Problems in antibody design against CRISPR-associated protein Csx3

The target is CRISPR-associated protein Csx3, and the binder is an antibody Fv with a heavy chain (HC) and a light chain (LC), each numbered sequentially from its first residue.

Target sequence: MSNIEFKINEKEDITVLEFVLPSGVINPENLKEIEPPDAVKSKFSNKLVVISGRGPIWLYCYLTHFYHVCKAIAVFDPRLQAAVVVQTHDDSHKNGDLIPIE

Starting design: VH: EVQLVESGGGLVQPGGSLRLSCAASGFTSSELDTHWVRQAPGKGLEWVARILTILGLIRYADSVKGRFTISADTSKNTAYLQMNSLRAEDTAVYYCARADVDGSDLDRFISYWGQGTLVTVSS VL: DIQMTQSPSSLSASVGDRVTITCRASQDVNFLAWEWFAWYQQKPGKAPKLLIYWADDLESGVPSRFSGSGSGTDFTLTISSLQPEDFATYYCQQDVRFRGTFGQGTKVEIK

Structure prediction before any mutation:
């Protein structure tokens, strides 16, 4: 039984990676078994990936590292109601940029 | 310690104007996520307008669009609602309400409310 | 806009009863894997007070007898053992896409 479920929503220049914890809880040992969508095989490594979901801080750190090959990475912050760019490999984004998601 | 204080309510004739103010104190951020929510006598809550200054984002309920203007002065930690072309159905207690805009905490909804200011639109 | 419909419109219950209030959204309020849904309590002559956010998270200082559940379009507020101070009107709210709309309210009266 999966402790985490992933959903990809593709937009023209952005890929939104949504995650859900079906039980509302995930433990660190579960990292051994989670299988996030591969960015290269799923063909979004050349886009900004936006990670969004209700989960612990260390899960966000793990996913951000997992997707380091992507053109840029942002994390959706519901308090800011925007995605915050946290890593970029090109000039189209800067770390700290706020991107509203509609 | 955290306070929201509305002011500017009163009695006005149809077609008139009022400007409401919402002064905030005790918040750690100068950015504002302020809502105006109104409640007609004996009725439920109705969202009116929102300003989220960190994104430069403004939204209005359809019932007030074109007549009301929300704005903010972040240096004074104050939001405003300019109400023009007032109608009898705009009669309500107007609350300012605020979500905390602090990126260190993922808890997010309107958690701070003022006491409300009464606007009466009557001939 | 998303319309929020609460049920029942009012109820009467005794101290100690379990009370359940439901709210149905006209559209899915899950967006970006978050449930943009909250419950508020309002007592006569007072401003509303946040009880539950993200559908099931209890706001600080709210008694543990309050709980929220649901996802998507159907949500429930439960008071496990009604107390005299719980006499109030309860509102649900969605806040998807920055346009937060409220339900019509549920008035809870204590017998």
């Amino acid at each position: 039984m999966s402790n985490i479920e992933f959903k990809i929503n593709e937009k023209e220049d952005i890929t939104v990676l949504e995650f859900v914890l079906p039980s509302g809880v995930i433990n660190p040992e579960n990292l051994k078994e989670i299988e996030p969508p591969d960015a290269v095989k799923s063909k979004f490594s050349n886009k900004l990936v936006v990670i969004s979901g209700r989960g612990p801080i260390w899960l966000y750190c793990y996913l951000t590292h997992f997707y380091h090959v992507c053109k840029a990475i942002a994390v959706f912050d519901p308090r800011l109601q925007a995605a915050v760019v946290v890593q970029t490999h090109d000039d189209s984004h800067k770390n700290g940029d706020l991107i509203p998601i509609e | 310690e955290v306070q929201l204080v509305e002011s500017g309510g009163g009695l006005v004739q149809p077609g008139g104007s009022l400007r409401l103010s919402c002064a905030a104190s005790g918040f750690t951020s100068s950015e504002l996520d302020t809502h105006w929510v109104r409640q007609a006598p004996g009725k439920g809550l109705e969202w009116v307008a929102r300003i989220l200054t960190i994104l430069g984002l403004i939204r209005y309920a359809d019932s007030v669009k074109g007549r009301f203007t929300i704005s903010a002065d972040t240096s004074k930690n104050t939001a405003y609602l300019q109400m023009n072309s007032l109608r009898a159905e705009d009669t309500a207690v107007y609350y300012c309400a605020r979500a905390d805009v602090d990126g260190s905490d993922l808890d997010r909804f309107i958690s701070y409310w003022g006491q409300g200011t009464l606007v009466t639109v009557s001939s | 806009d998303i319309q929020m419909t609460q049920s029942p419109s009012s109820l009467s219950a005794s101290v100690g009863d379990r009370v359940t209030i439901t709210c149905r959204a006209s559209q899915d309020v899950n967006f970006l894997a978050w449930e943009w849904f909250a419950w508020y309590q309002q007592k006569p002559g007072k401003a509303p007070k946040l009880l539950i956010y993200w559908a099931d998270d209890l706001e600080s200082g709210v008694p543990s007898r309050f709980s929220g559940s649901g996802s998507g379009t159907d949500f429930t507020l439960t008071i496990s053992s009604l107390q005299p101070e719980d006499f109030a009107t309860y509102y649900c709210q969605q806040d998807v896409r920055f346009r937060g709309t409220f339900g019509q309210g549920t008035k809870v009266e204590i017998k």

Everything reported below comes from computed structures judged at their binding interface, and nothing has been measured.

1. Problem: The starting design is the first reference. A mutant carries one substitution, phenylalanine in place of Asn30 (LC), in CDR-L1. Asn30 has no steady contact with the target. What does an aromatic ring do here? Solution: The mutant is predicted to boost binding, and it becomes the reference. Phe30 now packs against target Val20, while HC Asp105 loses a backbone hydrogen bond to target Arg79. A likely reason is that an apolar ring suits an apolar valine better than a polar asparagine does.

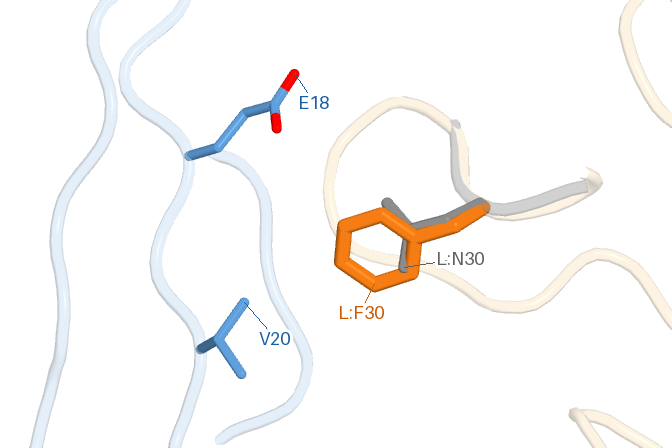
Phenylalanine in place of Asn30 (LC), with the old side chain gray, the new one orange, and target residues Glu18 and Val20 blue. Each close-up shows one of several predicted models, with close polar atoms joined by dashes; the text counts only contacts that most of the models share.

2. Problem: Four LC substitutions arrive together: arginine in place of Ala33, phenylalanine in place of Trp36, lysine in place of Trp54 and valine in place of Phe98. In the reference, Ala33 packs on target Glu18, Trp36 on Phe76, Pro78 and Gln81, and Phe98 on Gln81. Trp54 packs on Pro78 and gives a backbone hydrogen bond to Arg54. How does the mutant fare? Solution: It is predicted to diminish binding by a wide margin, so the reference stays. The model no longer places the antibody reliably, leaving no new contacts to read. One plausible factor is lysine at position 54, which brings positive charge towards target Arg54, but the four changes cannot be separated.

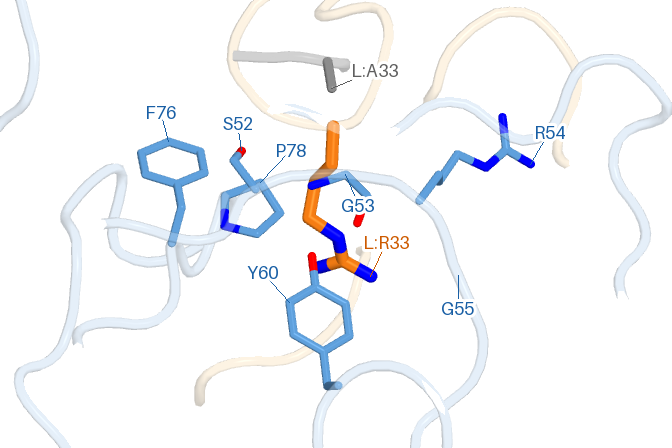
Arginine in place of Ala33 (LC), with the mutant laid onto the reference pose near target residues Ser52, Gly53, Arg54 and Phe76.

3. Problem: This mutant combines serine in place of Asp33 (HC) with three LC substitutions: phenylalanine in place of Leu32, aspartate in place of Trp54 and serine in place of Asp95. The two replaced aspartates only graze target Gln81. Leu32 packs on Val16, Phe76 and Ile101 and has a backbone hydrogen bond to Ser52, and Trp54 contacts Arg54 and Pro78 as before. Does the set help? Solution: No; it is predicted to diminish binding strongly, and the reference is kept. The binding pose becomes unreliable. Aspartate at 54 gives up the aromatic surface beside Pro78, which may contribute, though nothing here isolates it.

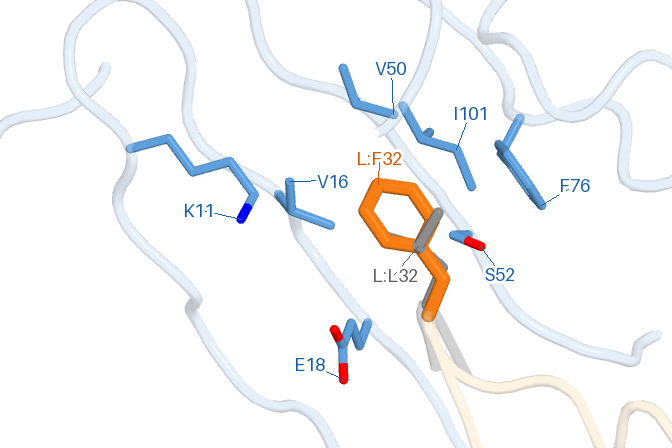
Phenylalanine in place of Leu32 (LC), near target residues Val16, Ser52, Phe76 and Ile101.

4. Problem: Serine replaces Leu52 (HC), glutamine replaces Asp105 (HC) and asparagine replaces Trp34 (LC). Leu52 makes slight contact with target Leu80 and Gln81, and Asp105 with Arg79. Trp34 packs on Gly53, Arg54, Phe76 and Pro78. Can smaller or polar side chains do the same work? Solution: The mutant is predicted to diminish binding, though its pose survives, and the reference is unchanged. Asn34 hydrogen-bonds to Arg54 and still packs on Pro78, but contact with Gly53 and Phe76 is gone. Ser52 touches nothing steadily, and Gln105 still only brushes Arg79. Phe30 also loses Val20. The likely cause is lost apolar surface, shared among the substitutions in unknown proportion.

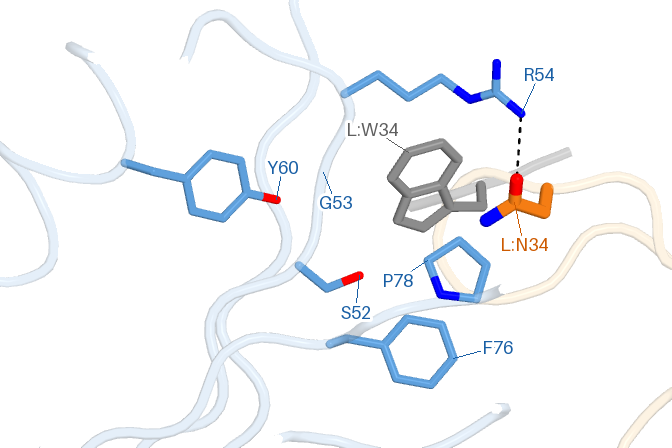
Asparagine in place of Trp34 (LC), near target residues Ser52, Gly53, Arg54, Phe76 and Pro78.

5. Problem: Two HC substitutions, tyrosine in place of Val101 and glycine in place of Asp107, join two in the LC, aspartate in place of Phe30 and leucine in place of Ala33. Val101 and Asp107 each lightly touch target Arg79, Phe30 packs on Val20, and Ala33 packs on Glu18. Which way does binding move? Solution: Sharply down: the mutant is predicted to diminish binding, and the reference holds. No dependable pose remains. Aspartate at 30 swaps an apolar ring for negative charge near Val20 and Glu18, a probable handicap, but the other three changes may matter as much.

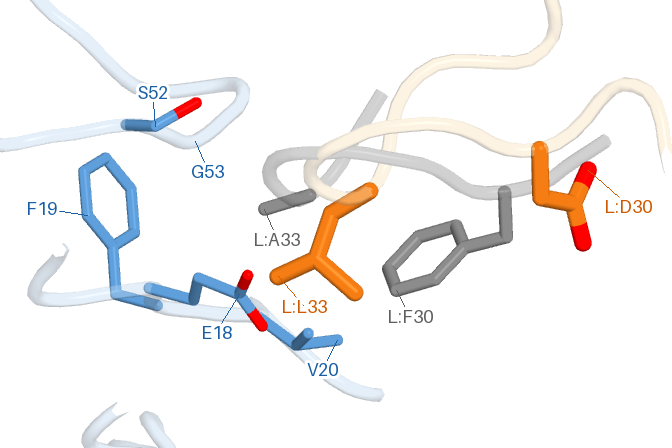
Leucine in place of Ala33 and aspartate in place of Phe30 (both LC), near target residues Glu18, Phe19 and Val20.

6. Problem: Three LC substitutions are made: isoleucine in place of Trp34, and asparagine in place of both Asp56 and Asp57. Trp34 packs on target Gly53, Arg54, Phe76 and Pro78, and each aspartate forms a salt bridge with Arg54. What follows when the ring and both charges go? Solution: The mutant is predicted to diminish binding severely, and the reference does not change. The antibody is not placed with any confidence. Losing both negative charges facing a positive arginine probably hurts, as may losing the broad tryptophan ring; the trial does not say which counts more.

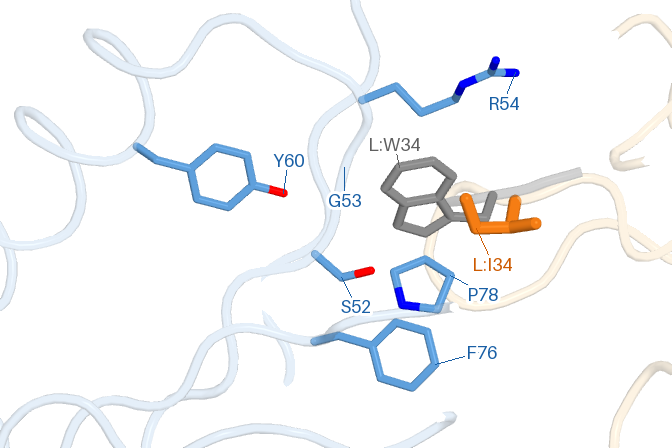
Isoleucine in place of Trp34 (LC), near target residues Gly53, Arg54, Phe76 and Pro78.

7. Problem: Valine replaces Arg50 (HC), glutamate replaces Leu32 (LC) and serine replaces Phe98 (LC). Arg50 hydrogen-bonds to target Gln81, and Phe98 packs on the same residue. Leu32 sits against Val16, Phe76 and Ile101. Is the mutant an advance? Solution: It is predicted to diminish binding heavily, so the reference carries on. Again the model finds no trustworthy pose. A charged glutamate is a poor match for the apolar side chains around position 32, which is a reasonable partial explanation.

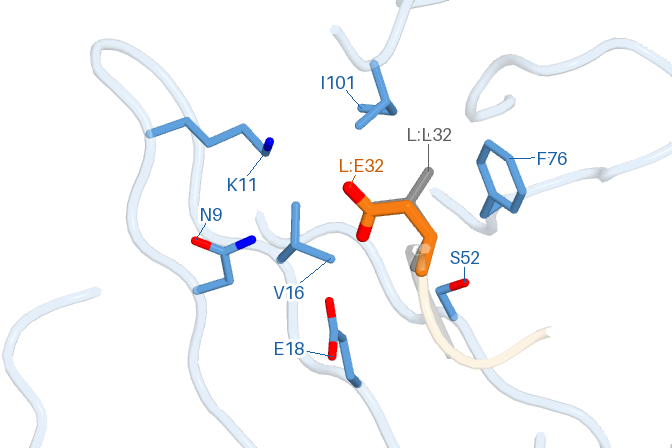
Glutamate in place of Leu32 (LC), near target residues Val16, Ser52, Phe76 and Ile101.

8. Problem: Glutamine replaces Leu106 (HC), while in the LC arginine replaces Leu32, glutamine replaces Trp34 and tryptophan replaces Asp57. Leu106 packs on target Arg79, Leu32 on Val16, Phe76 and Ile101, and Trp34 on Gly53, Arg54, Phe76 and Pro78. Asp57 has its salt bridge with Arg54. What is the effect? Solution: The mutant is predicted to diminish binding by a large amount, and the reference remains. Its placement on the target is unreliable. Three apolar side chains turn polar or charged and one useful charge disappears, so the loss is easy to credit but impossible to apportion.

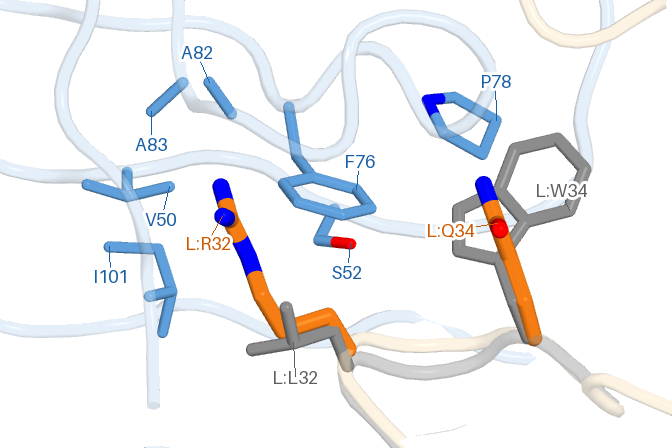
Arginine in place of Leu32 and glutamine in place of Trp34 (both LC), with the mutant laid onto the reference pose near target residues Ser52, Phe76, Pro78 and Ile101.

9. Problem: Serine replaces Asp33 (HC), tyrosine replaces Asp107 (HC), serine replaces Leu32 (LC) and tryptophan replaces Asp57 (LC). The HC pair makes only light contact, with target Gln81 and Arg79 respectively. Leu32 and Asp57 keep the roles described above. Does this combination do better? Solution: It is predicted to diminish binding markedly, and the reference stands. No firm pose emerges. Serine offers little apolar surface to Phe76 and Ile101, and tryptophan cannot replace a negative charge opposite Arg54; either could contribute.

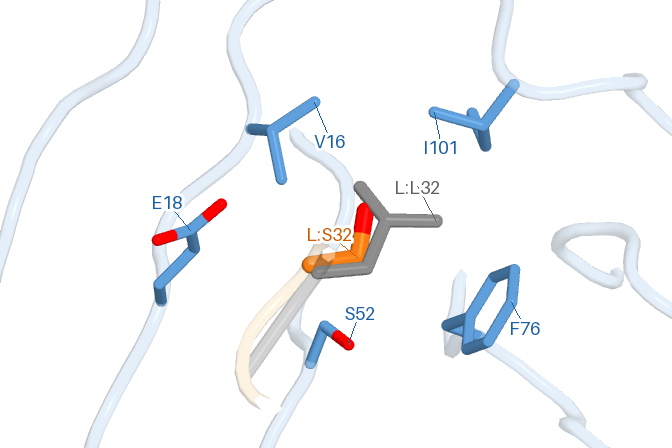
Serine in place of Leu32 (LC), near target residues Val16, Ser52, Phe76 and Ile101.

10. Problem: Isoleucine replaces Val101 (HC), lysine replaces Arg108 (HC) and asparagine replaces Asp56 (LC). Val101 and Arg108 both touch target Arg79 lightly, and Asp56 forms a salt bridge with Arg54. Do these mostly conservative changes matter? Solution: The mutant is predicted to boost binding greatly, and it is the new reference. Asn56 keeps a hydrogen bond to Arg54, Ile101 grazes Leu80 as well as Arg79, and Lys108 still barely meets Arg79. Elsewhere, HC Asp105 regains its backbone hydrogen bond to Arg79, and HC Leu106 packs on Asp77. These modest shifts do not fully explain so large a gain, nor show which substitution drives it.

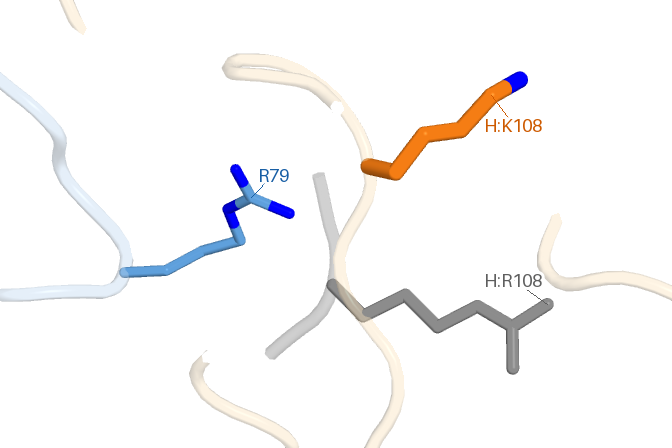
Lysine in place of Arg108 (HC), with the old binder laid onto the new pose near target residue Arg79.

11. Problem: Glutamate replaces Gly103 (HC), tryptophan replaces Lys108 (HC) and glutamine replaces Ala33 (LC). Gly103 and Lys108 lie lightly against target Arg79, and Ala33 packs on Glu18. What do three larger side chains do? Solution: The mutant is predicted to diminish binding substantially, leaving the reference in place. The pose is lost. Added bulk at positions that held small residues may be hard to accommodate, but the contacts cannot confirm it.

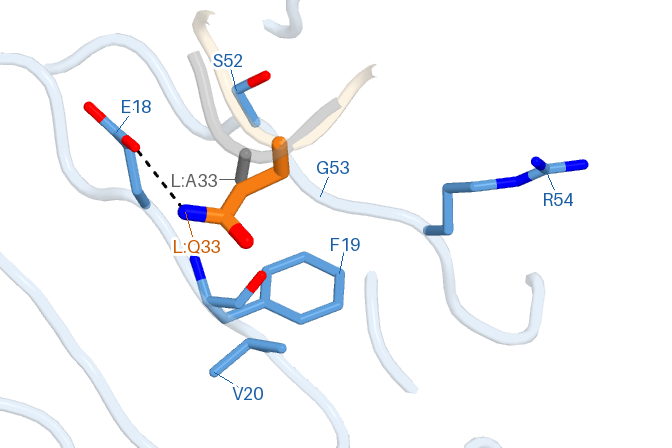
Glutamine in place of Ala33 (LC), near target residues Glu18, Val20, Ser52 and Arg54.

12. Problem: Three HC substitutions, isoleucine in place of Ala99, isoleucine in place of Asp107 and alanine in place of Lys108, come with glycine in place of Phe98 (LC). Ala99 and Asp107 have no steady target contact, Lys108 touches Arg79 lightly, and Phe98 packs on Gln81. Is the exchange worthwhile? Solution: The mutant is predicted to boost binding greatly and becomes the reference. Ile99 packs on Arg79, Ala108 on Pro78 and Arg79, and Ile107 grazes Arg79. HC Leu52 and Ile54 now reach Leu80. Gly98 barely meets Gln81, and Asn56 loses its hydrogen bond to Arg54. More apolar contact from the heavy chain is the likely gain, with credit shared.

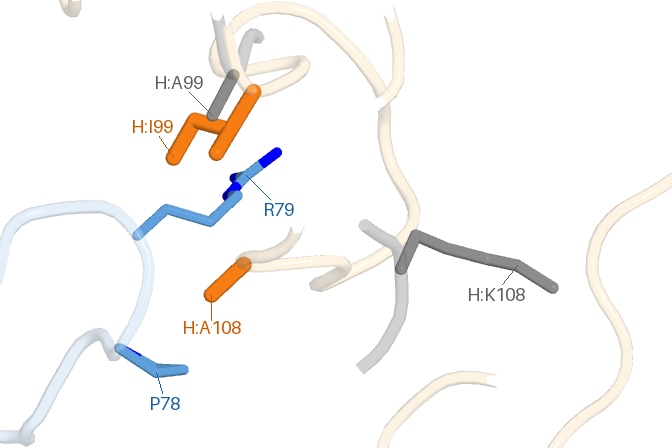
Alanine in place of Lys108 and isoleucine in place of Ala99 (both HC), with the old binder laid onto the new pose near target residues Pro78 and Arg79.

13. Problem: Phenylalanine replaces Ala108 (HC), and glutamate replaces both Trp34 and Asp57 (LC). Ala108 packs on target Pro78 and Arg79. Trp34 packs on Gly53, Arg54, Phe76 and Pro78 and hydrogen-bonds to Ser52, while Asp57 pairs with Arg54. Does keeping the charge at 57 suffice? Solution: The mutant is predicted to diminish binding drastically, and the reference is retained. There is no dependable pose. Glutamate at 34 puts a charge where an aromatic ring met Phe76 and Pro78, a likely but unisolated burden.

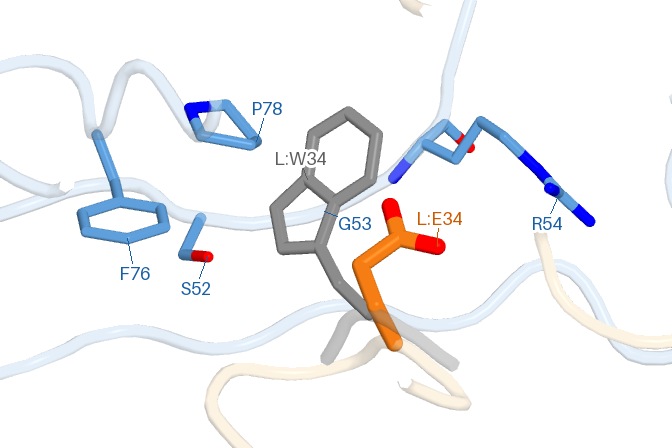
Glutamate in place of Trp34 (LC), near target residues Ser52, Arg54, Phe76 and Pro78.

14. Problem: One substitution stands alone: arginine in place of Ala108 (HC), in CDR-H3. Ala108 packs on target Pro78 and Arg79. How does a long, charged side chain compare? Solution: It is predicted to diminish binding strongly, and the reference is kept. Arg108 has no steady contact, and HC Leu52 and Leu106 lose their packing on Leu80 and Arg79. New hydrogen bonds from LC Trp54 and Asn56 to Arg54 do not compensate. Here the cause is isolated to one position; size and like charge beside Arg79 are the probable reasons.

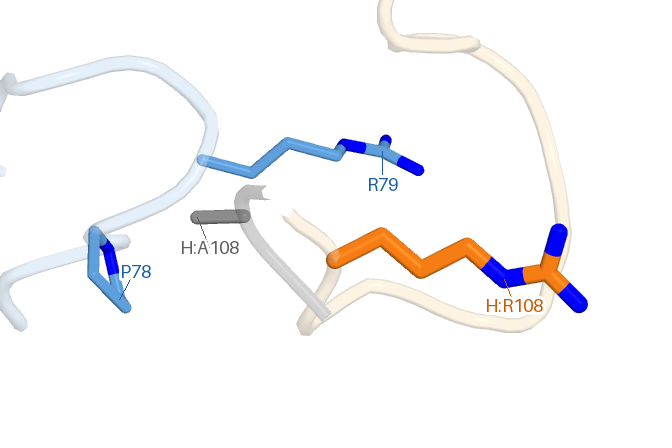
Arginine in place of Ala108 (HC), near target residues Pro78 and Arg79.

15. Problem: Valine replaces Ile54 (HC), glycine replaces Asp100 (HC), tyrosine replaces Ala33 (LC) and tryptophan replaces Arg97 (LC). Ile54 packs on target Leu80 and Leu98, Asp100 gives a backbone hydrogen bond to Arg79, Ala33 packs on Glu18, and Arg97 lightly touches Gln81 and Glu102. Where does this lead? Solution: The mutant is predicted to diminish binding by a large margin, and the reference persists. The model cannot settle on a pose. Tyrosine is much bulkier than alanine, which may disturb the contact at Glu18, but any of the four could be responsible.

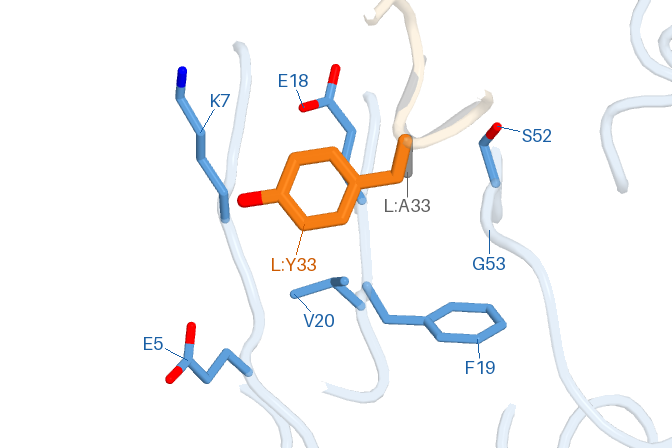
Tyrosine in place of Ala33 (LC), near target residues Glu18, Phe19, Val20 and Ser52.

16. Problem: Glutamate replaces Asp102 (HC), in CDR-H3, as a single substitution. Asp102 only skims target Arg79. Does a slightly longer acid matter? Solution: The mutant is predicted to leave binding about unchanged, so the reference stays. Glu102 touches Arg79 just as lightly. HC Ile54 loses Leu80 and Asp100 loses its backbone hydrogen bond to Arg79, yet the overall prediction hardly moves, and the contacts do not explain why. Keeping the same charge fits the small effect.

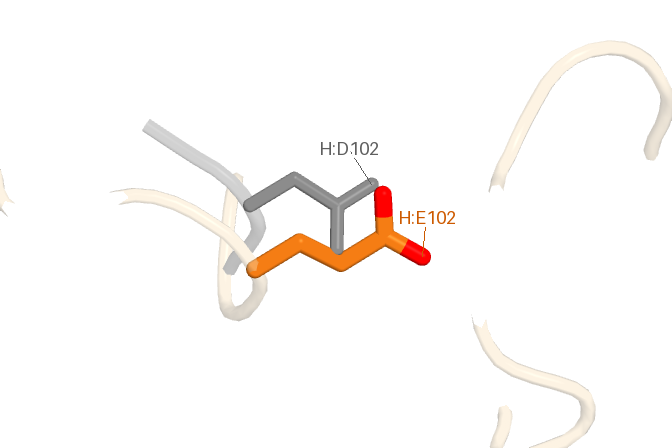
Glutamate in place of Asp102 (HC), with no target residue close enough to be drawn.

The best design overall is the mutant from problem 12, with a large predicted gain over the starting design.

Final design: VH: EVQLVESGGGLVQPGGSLRLSCAASGFTSSELDTHWVRQAPGKGLEWVARILTILGLIRYADSVKGRFTISADTSKNTAYLQMNSLRAEDTAVYYCARIDIDGSDLIAFISYWGQGTLVTVSS VL: DIQMTQSPSSLSASVGDRVTITCRASQDVFFLAWEWFAWYQQKPGKAPKLLIYWANDLESGVPSRFSGSGSGTDFTLTISSLQPEDFATYYCQQDVRGRGTFGQGTKVEIK

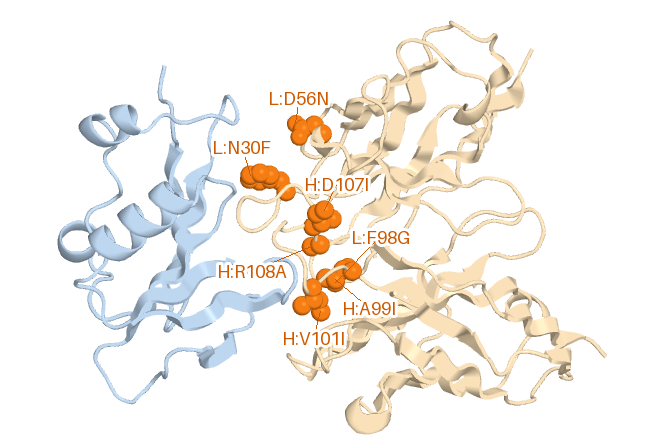
The whole final complex, with the target pale blue, the binder pale orange, and side chains that differ from the start shown as orange spheres.

What this target wants from a binder

The predictions favor an apolar light-chain surface flanked by negative charge. In the LC, Phe30 meets target Val20, and its gain is isolated. Leu32 and Trp34 cover Phe76 and its neighbors; every replacement tried at either position falls on the losing side, though always in company. Trp36 and Trp54 add aromatic surface near Pro78. Asp57 pairs with target Arg54, and asparagine, tryptophan and glutamate there all appear only in losing sets. Position 56 is more forgiving, since asparagine sits in the best design. Ala33 is best left small: arginine, leucine, glutamine and tyrosine all accompany large losses, none tested alone.

In the HC, the predictions favor leucine at 52 and 55 and isoleucine at 54 against Leu80, Gln81, Ala82 and Leu98. In CDR-H3, Ile99, Leu106 and Ala108 pack around Arg79, which also receives backbone hydrogen bonds from Asp100, Ile101, Gly103 and Asp105. Position 108 wants a small side chain in this final setting, where arginine alone is costly. An aromatic ring at LC position 98 is not essential, because glycine is accepted there.

The main things to avoid are charge among the apolar contacts at LC 30, 32 and 34, bulk at LC 33 and HC 108, and loss of the negative charge at LC 57. Only the lessons at LC 30, HC 102 and HC 108 rest on single substitutions; the others remain likely rather than settled.